Biochemist: The target is a bacterial ribosomal protein N-acetylase: MTIELRPLRVEDATEMADVLSDRTLYTFTGGGPPSEDELARRYAIQTRGESSDGAEEWINFVVTLGACKQPIGYVQATVPRNGGATEIAWVIGTQWQGHGYAKEAVKLLSTYLAERGITYLIAHIHPDHIASQRVAATVGLVPTGQVVDGEVRWDRRE

The starting design is a 63-residue minibinder: VDDEELREVFATHTNGRAIARRLAELLREDPSEEAVRRVARVARELGYSDFDEAEVEAIRRRR

Modelled complex:
Amino acid sequence: MTIELRPLRVEDATEMADVLSDRTLYTFTGGGPPSEDELARRYAIQTRGESSDGAEEWINFVVTLGACKQPIGYVQATVPRNGGATEIAWVIGTQWQGHGYAKEAVKLLSTYLAERGITYLIAHIHPDHIASQRVAATVGLVPTGQVVDGEVRWDRRE
Amino acid sequence: VDDEELREVFATHTNGRAIARRLAELLREDPSEEAVRRVARVARELGYSDFDEAEVEAIRRRR
């Protein structure tokens, strides 16, 4: 089955509430599954594509699977306009884990960013979240010595 | 720190640790009791139950 990325839309809140509903997705990151209404409010802001002061560009993709374009997760990037590090993040819903889909999705995001000249990437990953560490390594991120609020900073300079 | 900046922090960061990291940065620049209350109020308005005043105060005190 084929993984694709498409831009997030506010109306994705309905399906994404189900995709993001498993509490185990939040074991290492904190928080919990958002309601459909909470997601719609967040997505209304996220889909603006940039911060109100213009300092950041926000890139948000839904990860889709197969010919039906089933939403299975998301990838995102926060791009500072001052040329600093771009932070990436990703989630694949529990029922679609274990198939390499997060690795494929983050590779697609990395390619999209590289085509736009964005190659300085970071992520913050809990030291016990082995699956996310393997995903980060797939796109060339390496752990640094920096720890921020219990998470290891991973970076890539290309 | 104003309400729009806070709404953007909560909306664009999808995990609690990322939100806390950004809030700590903002609260170092504006450490007032009013800023703490403002963060908690905006969190409540957006449905974030993990960021009441006590939790926001704890974030402000991080070193």

How does it sit?

Structural biologist: Every structure and binding effect here is a computer prediction, not a measurement. The binder's first helix lies against target Ile45, Arg48 and Trp58, with Glu4 and Glu8 forming salt bridges to Arg48. Its second helix meets target Thr29, and its Arg21 pairs with target Glu87 and Glu151.

Biochemist: Binder Thr12 rests on target Trp58, Arg17 hydrogen-bonds to the backbone of target Phe28, Thr29 and Asp149, and Ala20 grazes Asp149. Might p.Thr12Asp + p.Arg17Glu + p.Ala20Ile bind more poorly?

Structural biologist: Yes, poorer binding is expected. Asp12 leaves Trp58, Glu17 loses those bonds, and Ile20 adds little. A carboxylate beside target Glu151 may also be unfavorable.

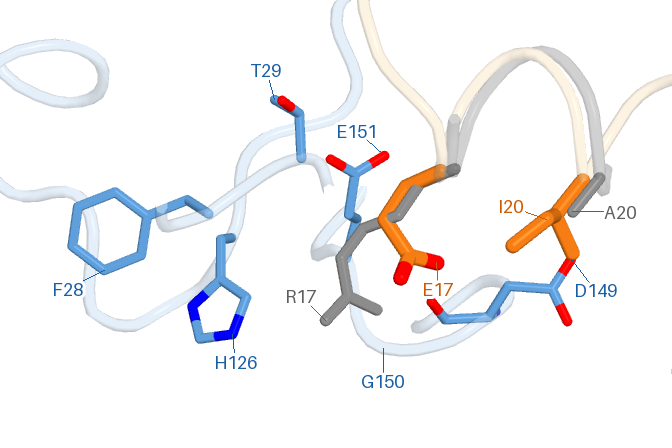
p.Arg17Glu + p.Ala20Ile near target Thr29, Asp149 and Glu151, with old side chains gray, new ones orange and target residues blue. Each close-up shows one of several predicted models, with close polar atoms joined by dashes; the text counts only contacts that most of the models share.

Biochemist: What does p.Thr12Ile alone, against Trp58, do to affinity?

Structural biologist: It raises predicted affinity, giving a new running best. Ile12 keeps that contact and gains a backbone hydrogen bond with target Gln76. A greasier side chain probably suits the aromatic ring.

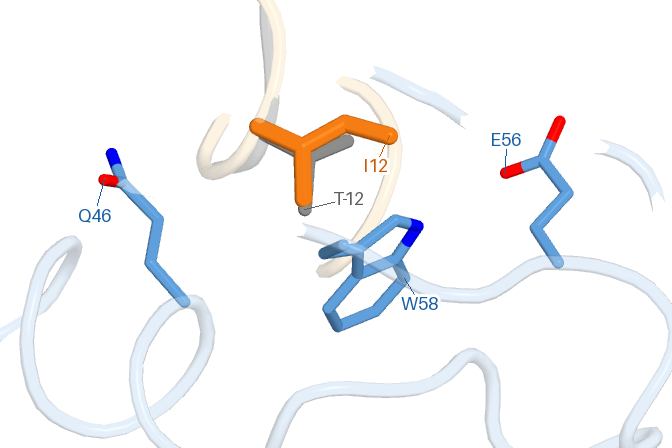
p.Thr12Ile beside target Gln46 and Trp58.

Biochemist: Binder Glu8 engages target Arg48, Ser51, Ser52 and Trp58, while loop residue Gly47 skims target Glu38 and Arg42. Should I prioritize p.Glu8His + p.Gly47Arg?

Structural biologist: No, predicted binding falls sharply. The complex is too uncertain to read contacts from, though losing Glu8's charge is a plausible cause.

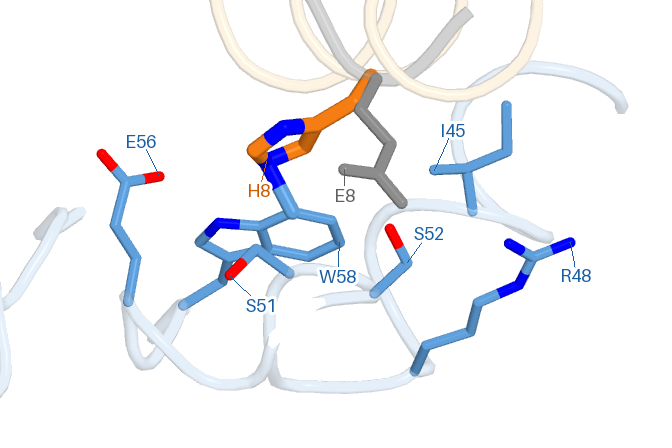
p.Glu8His near target Arg48, Ser52 and Trp58.

Biochemist: Binder Asn15 touches target Thr29 and hydrogen-bonds to Glu151; Gly16, starting helix two, bonds backbone to backbone with Thr29. What happens with p.Asn15Ser + p.Gly16His?

Structural biologist: Predicted binding improves, and both swaps stay. Ser15 drops the Glu151 bond, but His16 reaches target Gly30 and Gly31, perhaps covering backbone that those glycines leave exposed.

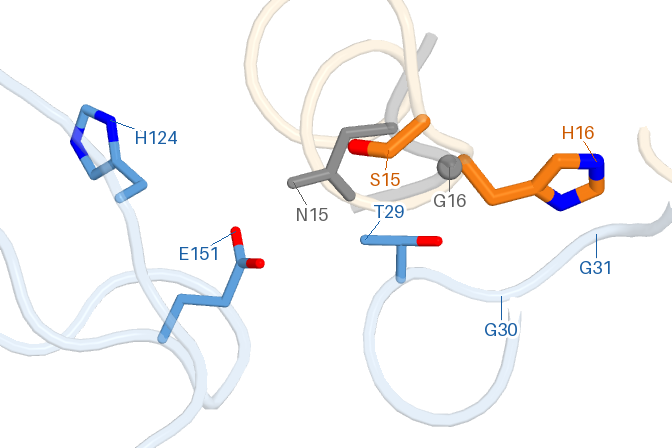
p.Asn15Ser + p.Gly16His by target Thr29, Gly30, Gly31 and Glu151.

Biochemist: Arg17 still holds the target's backbone, and Ala20 still grazes Asp149. If the running best acquires p.Arg17Gly + p.Ala20Arg, which way does binding move?

Structural biologist: Upward, most likely, so both carry forward. Gly17 gives up those bonds, but Arg20 settles against Asp149 and His16 bonds to Gly31's backbone. The positive charge may serve this acidic patch better from there.

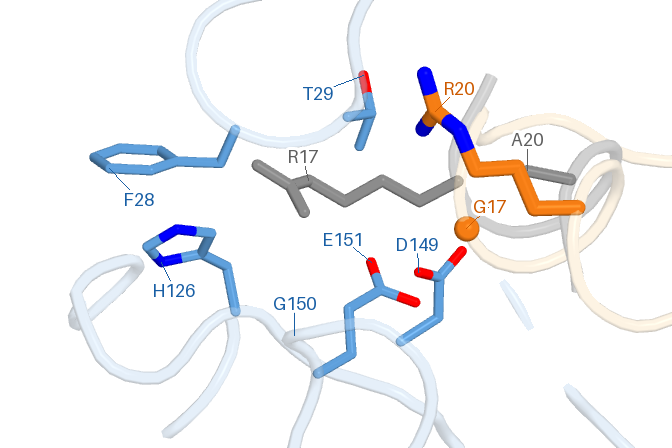
p.Arg17Gly + p.Ala20Arg near target Phe28, Asp149 and Glu151.

Biochemist: Binder Phe10 brushes target Arg42, Ile12 meets Trp58, and Leu46 in helix three leans on target Arg41 and Arg42. Might p.Phe10Gln + p.Ile12Val + p.Leu46Ile bind more poorly?

Structural biologist: Yes, much poorer binding is expected. Val12 keeps its contacts, but Gln10 has no lasting ones and Ile46 retains only a backbone bond. Lost hydrophobic packing may be responsible.

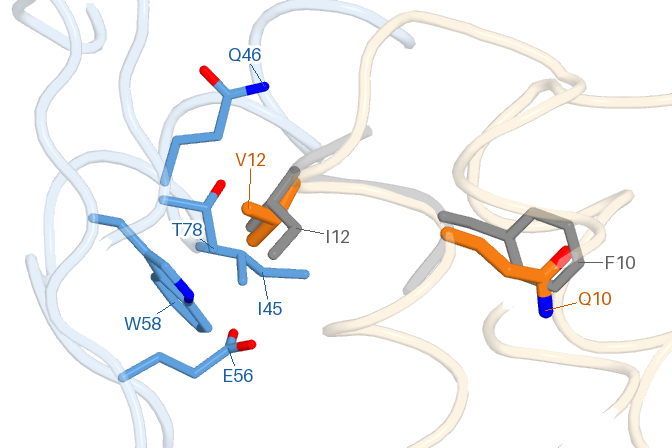
p.Phe10Gln + p.Ile12Val near target Ile45, Gln46 and Trp58.

Biochemist: Glu8 pairs with target Arg48, and loop residue Thr14 touches target Tyr74. What does p.Glu8Ser + p.Thr14Leu do to affinity?

Structural biologist: It lowers predicted affinity greatly. Leu14 adds target Ala89 and Val91, but Ser8 keeps only Trp58. Serine is probably too short, besides being uncharged.

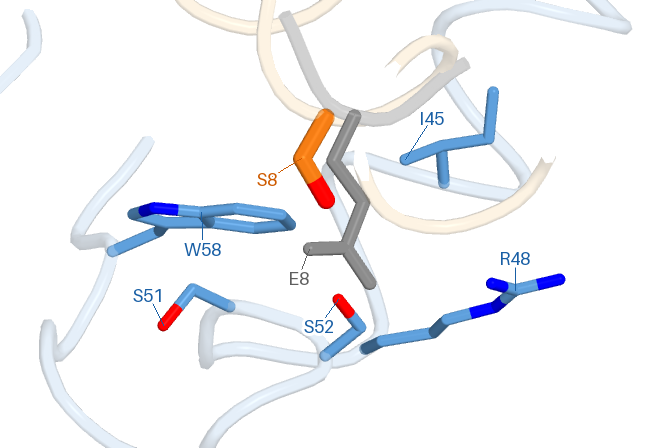
p.Glu8Ser near target Arg48, Ser52 and Trp58.

Biochemist: Should I prioritize p.Glu8Tyr + p.Arg21Asn? Glu8 holds Arg48 and Ser52, while Arg21 engages target Glu87, Glu151, His124 and Val148.

Structural biologist: No, predicted binding drops steeply. Tyr8 packs broadly and hydrogen-bonds to Arg48, while Asn21 keeps only Val148. Extra packing apparently cannot replace the salt bridges lost at both sites.

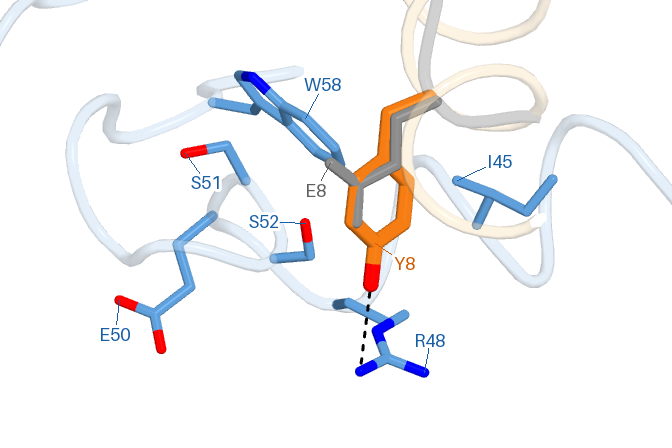
p.Glu8Tyr among target Ile45, Arg48, Ser52 and Trp58.

Biochemist: Ile12 meets Trp58 and Gln76, His16 covers target Thr29 through Gly31, and Arg21 pairs with the target's glutamates. What happens with p.Ile12Val + p.His16Arg + p.Arg21Glu?

Structural biologist: Predicted binding weakens. Val12 keeps only Trp58, and Arg16 and Glu21 make just glancing contact. Reversing the charge facing an acidic patch probably contributes.

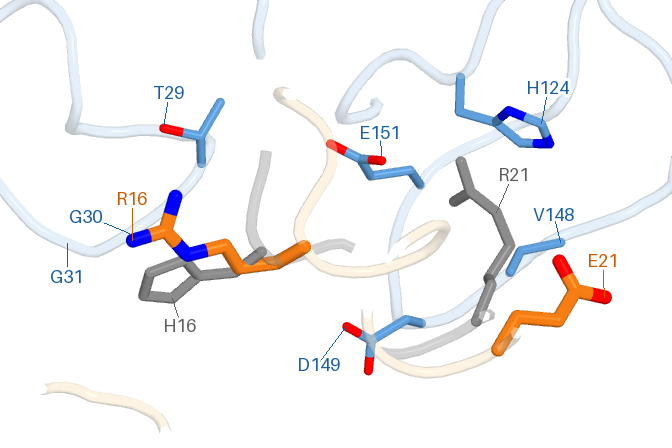
p.His16Arg + p.Arg21Glu near target Thr29, Gly31, Val148 and Glu151.

Biochemist: Binder Ser15 touches Thr29, and loop residue Tyr48 lies against target Arg42, hydrogen-bonding to it. Where would p.Ser15Gln + p.Tyr48Gln move binding?

Structural biologist: Probably nowhere, so the running best stands. Gln15 keeps Thr29 and Gln48 mostly leaves Arg42, suggesting that the tyrosine's contact is dispensable.

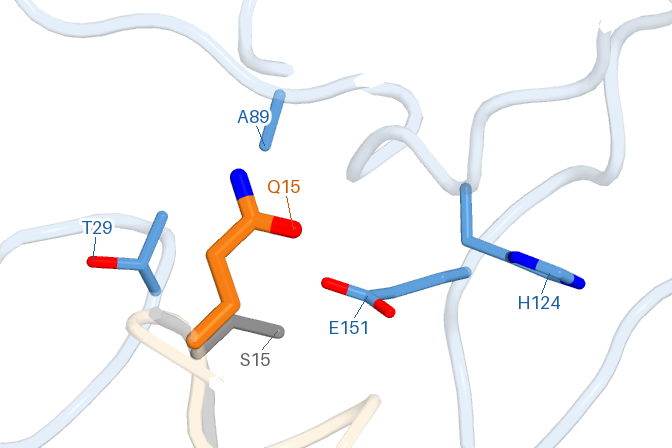
p.Ser15Gln near target Thr29 and Glu151.

Biochemist: With Glu8 on target Arg48 and Tyr48 on target Arg42, might p.Glu8Phe + p.Tyr48Arg bind more poorly?

Structural biologist: Yes, far poorer binding is expected. Phe8 touches Ile45, Ser52 and Trp58 but makes no polar bonds. The binder's new Arg48 only skims the surface, and target Arg42 may repel it.

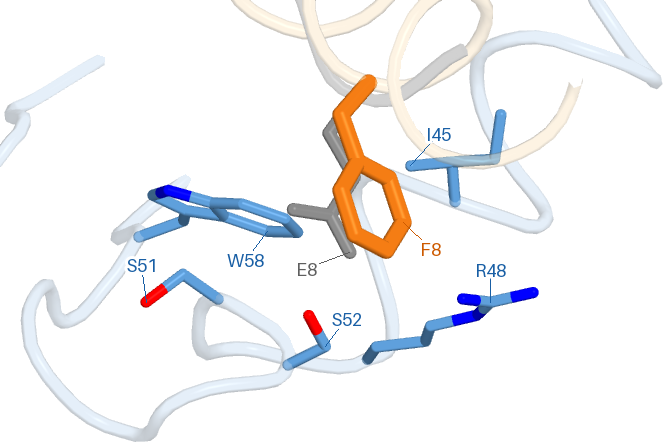
p.Glu8Phe near target Ile45, Arg48 and Trp58.

Biochemist: Beside Glu8's polar network, binder Ala11 nestles against target Arg42 and Ile45, and Gly47 skims Arg42. What does p.Glu8Ile + p.Ala11Tyr + p.Gly47Met do to affinity?

Structural biologist: It lowers predicted affinity severely. Ile8 keeps only nonpolar contacts, Tyr11 shifts toward target Arg41, and Met47 finds no partner. Several backbone bonds vanish, suggesting the binder sits differently.

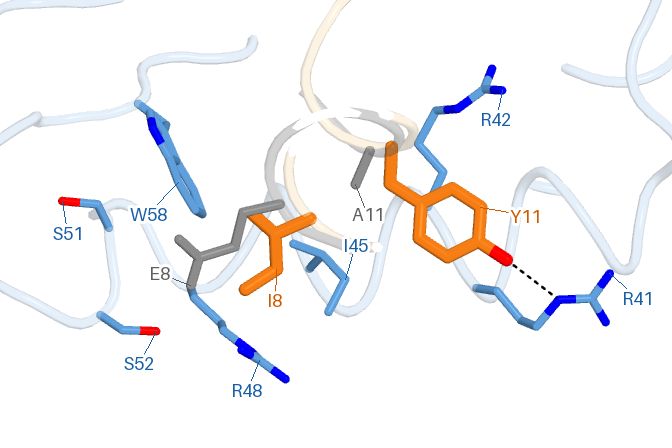
p.Glu8Ile + p.Ala11Tyr near target Arg41, Arg42, Ile45 and Trp58.

Biochemist: His16 covers Thr29 through Gly31, and Gly47 makes only slight contact. Should I prioritize p.His16Leu + p.Gly47Lys?

Structural biologist: No particular reason; predicted binding is unchanged, and neither stays. Lys47 makes no lasting contact, while Leu16 keeps Gly30 and the Thr29 backbone bond, which may be enough.

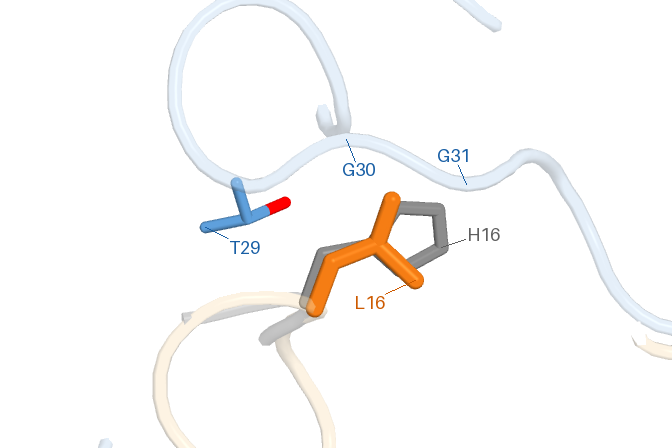
p.His16Leu beside target Thr29, Gly30 and Gly31.

Biochemist: His16 bonds to Thr29 and Gly31, binder Glu45 has a backbone bond with target Arg41, and binder Asp50 brushes Gly31. What happens with p.His16Glu + p.Glu45Tyr + p.Asp50Glu?

Structural biologist: Predicted binding improves, and all three join the running best. Glu16 keeps both bonds, Glu50 stays peripheral, and Tyr45 adds packing against Arg41. That ring may help, though no round isolates it. Meanwhile, Arg21 loses its Glu87 salt bridge.

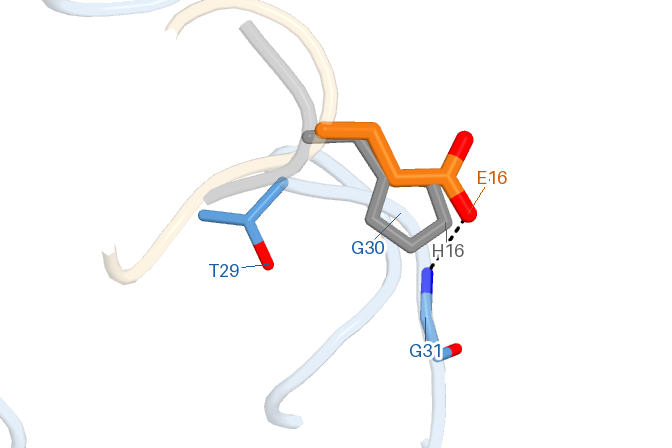
p.His16Glu beside target Thr29, Gly30 and Gly31.

Biochemist: Binder Arg38 and Val39, in helix three, make no lasting target contact. Where would p.Arg38Leu + p.Val39Thr move binding?

Structural biologist: Far downward, most likely. Neither replacement engages the target, so contacts don't explain it. The binder's own fold may be disturbed.

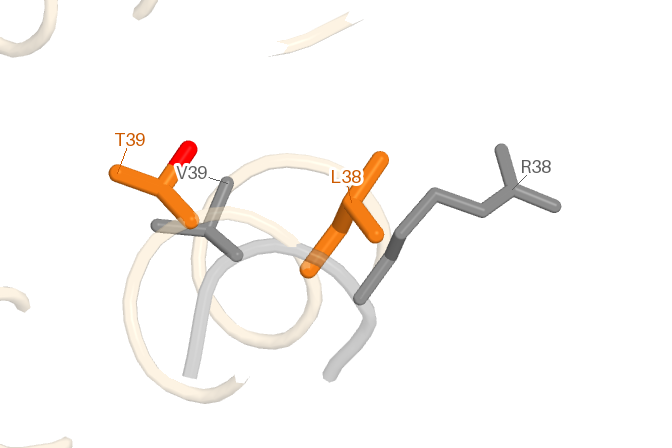
p.Arg38Leu + p.Val39Thr, with no target residue close enough to draw.

Biochemist: Glu16 bonds to Thr29 and Gly31, while the binder's own Arg41 has no target partner. Might p.Glu16His + p.Arg41Ala bind more poorly?

Structural biologist: No, predicted binding is similar, so neither stays. Ala41 remains off the interface and His16 makes the same backbone bonds, suggesting that charge matters little at position 16.

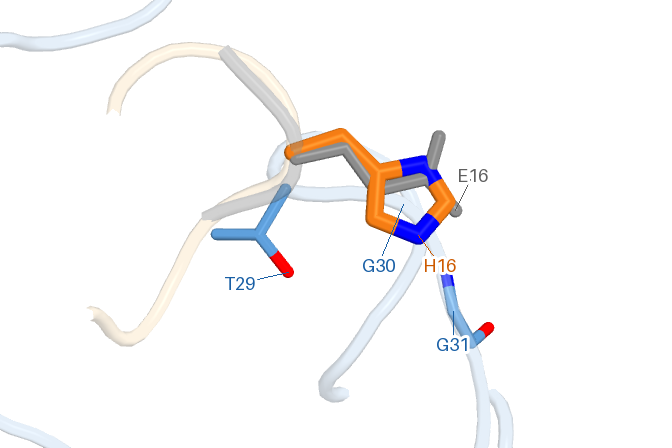
p.Glu16His beside target Thr29, Gly30 and Gly31.

Biochemist: Which design comes out best?

Structural biologist: The one carrying p.Thr12Ile + p.Asn15Ser + p.Gly16Glu + p.Arg17Gly + p.Ala20Arg + p.Glu45Tyr + p.Asp50Glu. It has a confidently modelled interface and is predicted to bind far better than the start: VDDEELREVFAIHTSEGAIRRRLAELLREDPSEEAVRRVARVARYLGYSEFDEAEVEAIRRRR

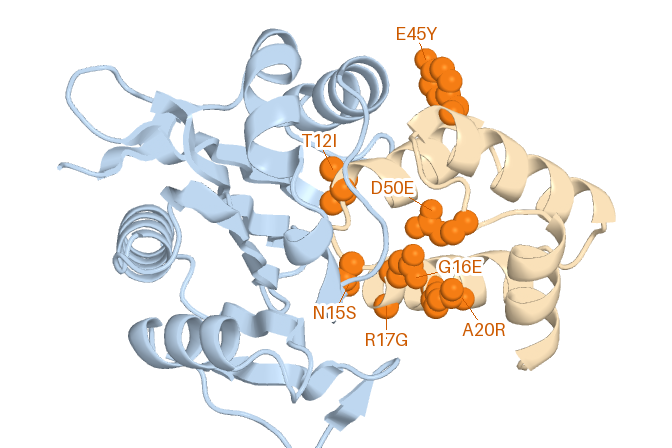
The final complex, target pale blue and binder pale orange, with changed side chains as orange spheres.

Biochemist: What does this target want from a binder?

Structural biologist: The predictions favor glutamate at binder position 8, facing target Arg48 and Ser52; every variant replacing it fares far worse, though each carries other swaps. They favor hydrophobic isoleucine at 12 against Trp58, the only gain traced to a single swap. Position 16 accepts several side chains that preserve its backbone bond with Thr29.

Less certainly, they favor arginine at 20 and 21 near the target's acidic patch, small alanine at 11, and Tyr45 and Leu46 against target Arg41 and Arg42. They argue against acids at 12, 17 or 21, and against assuming that binder residues with little target contact, such as Phe10, Arg38 and Val39, are free to change.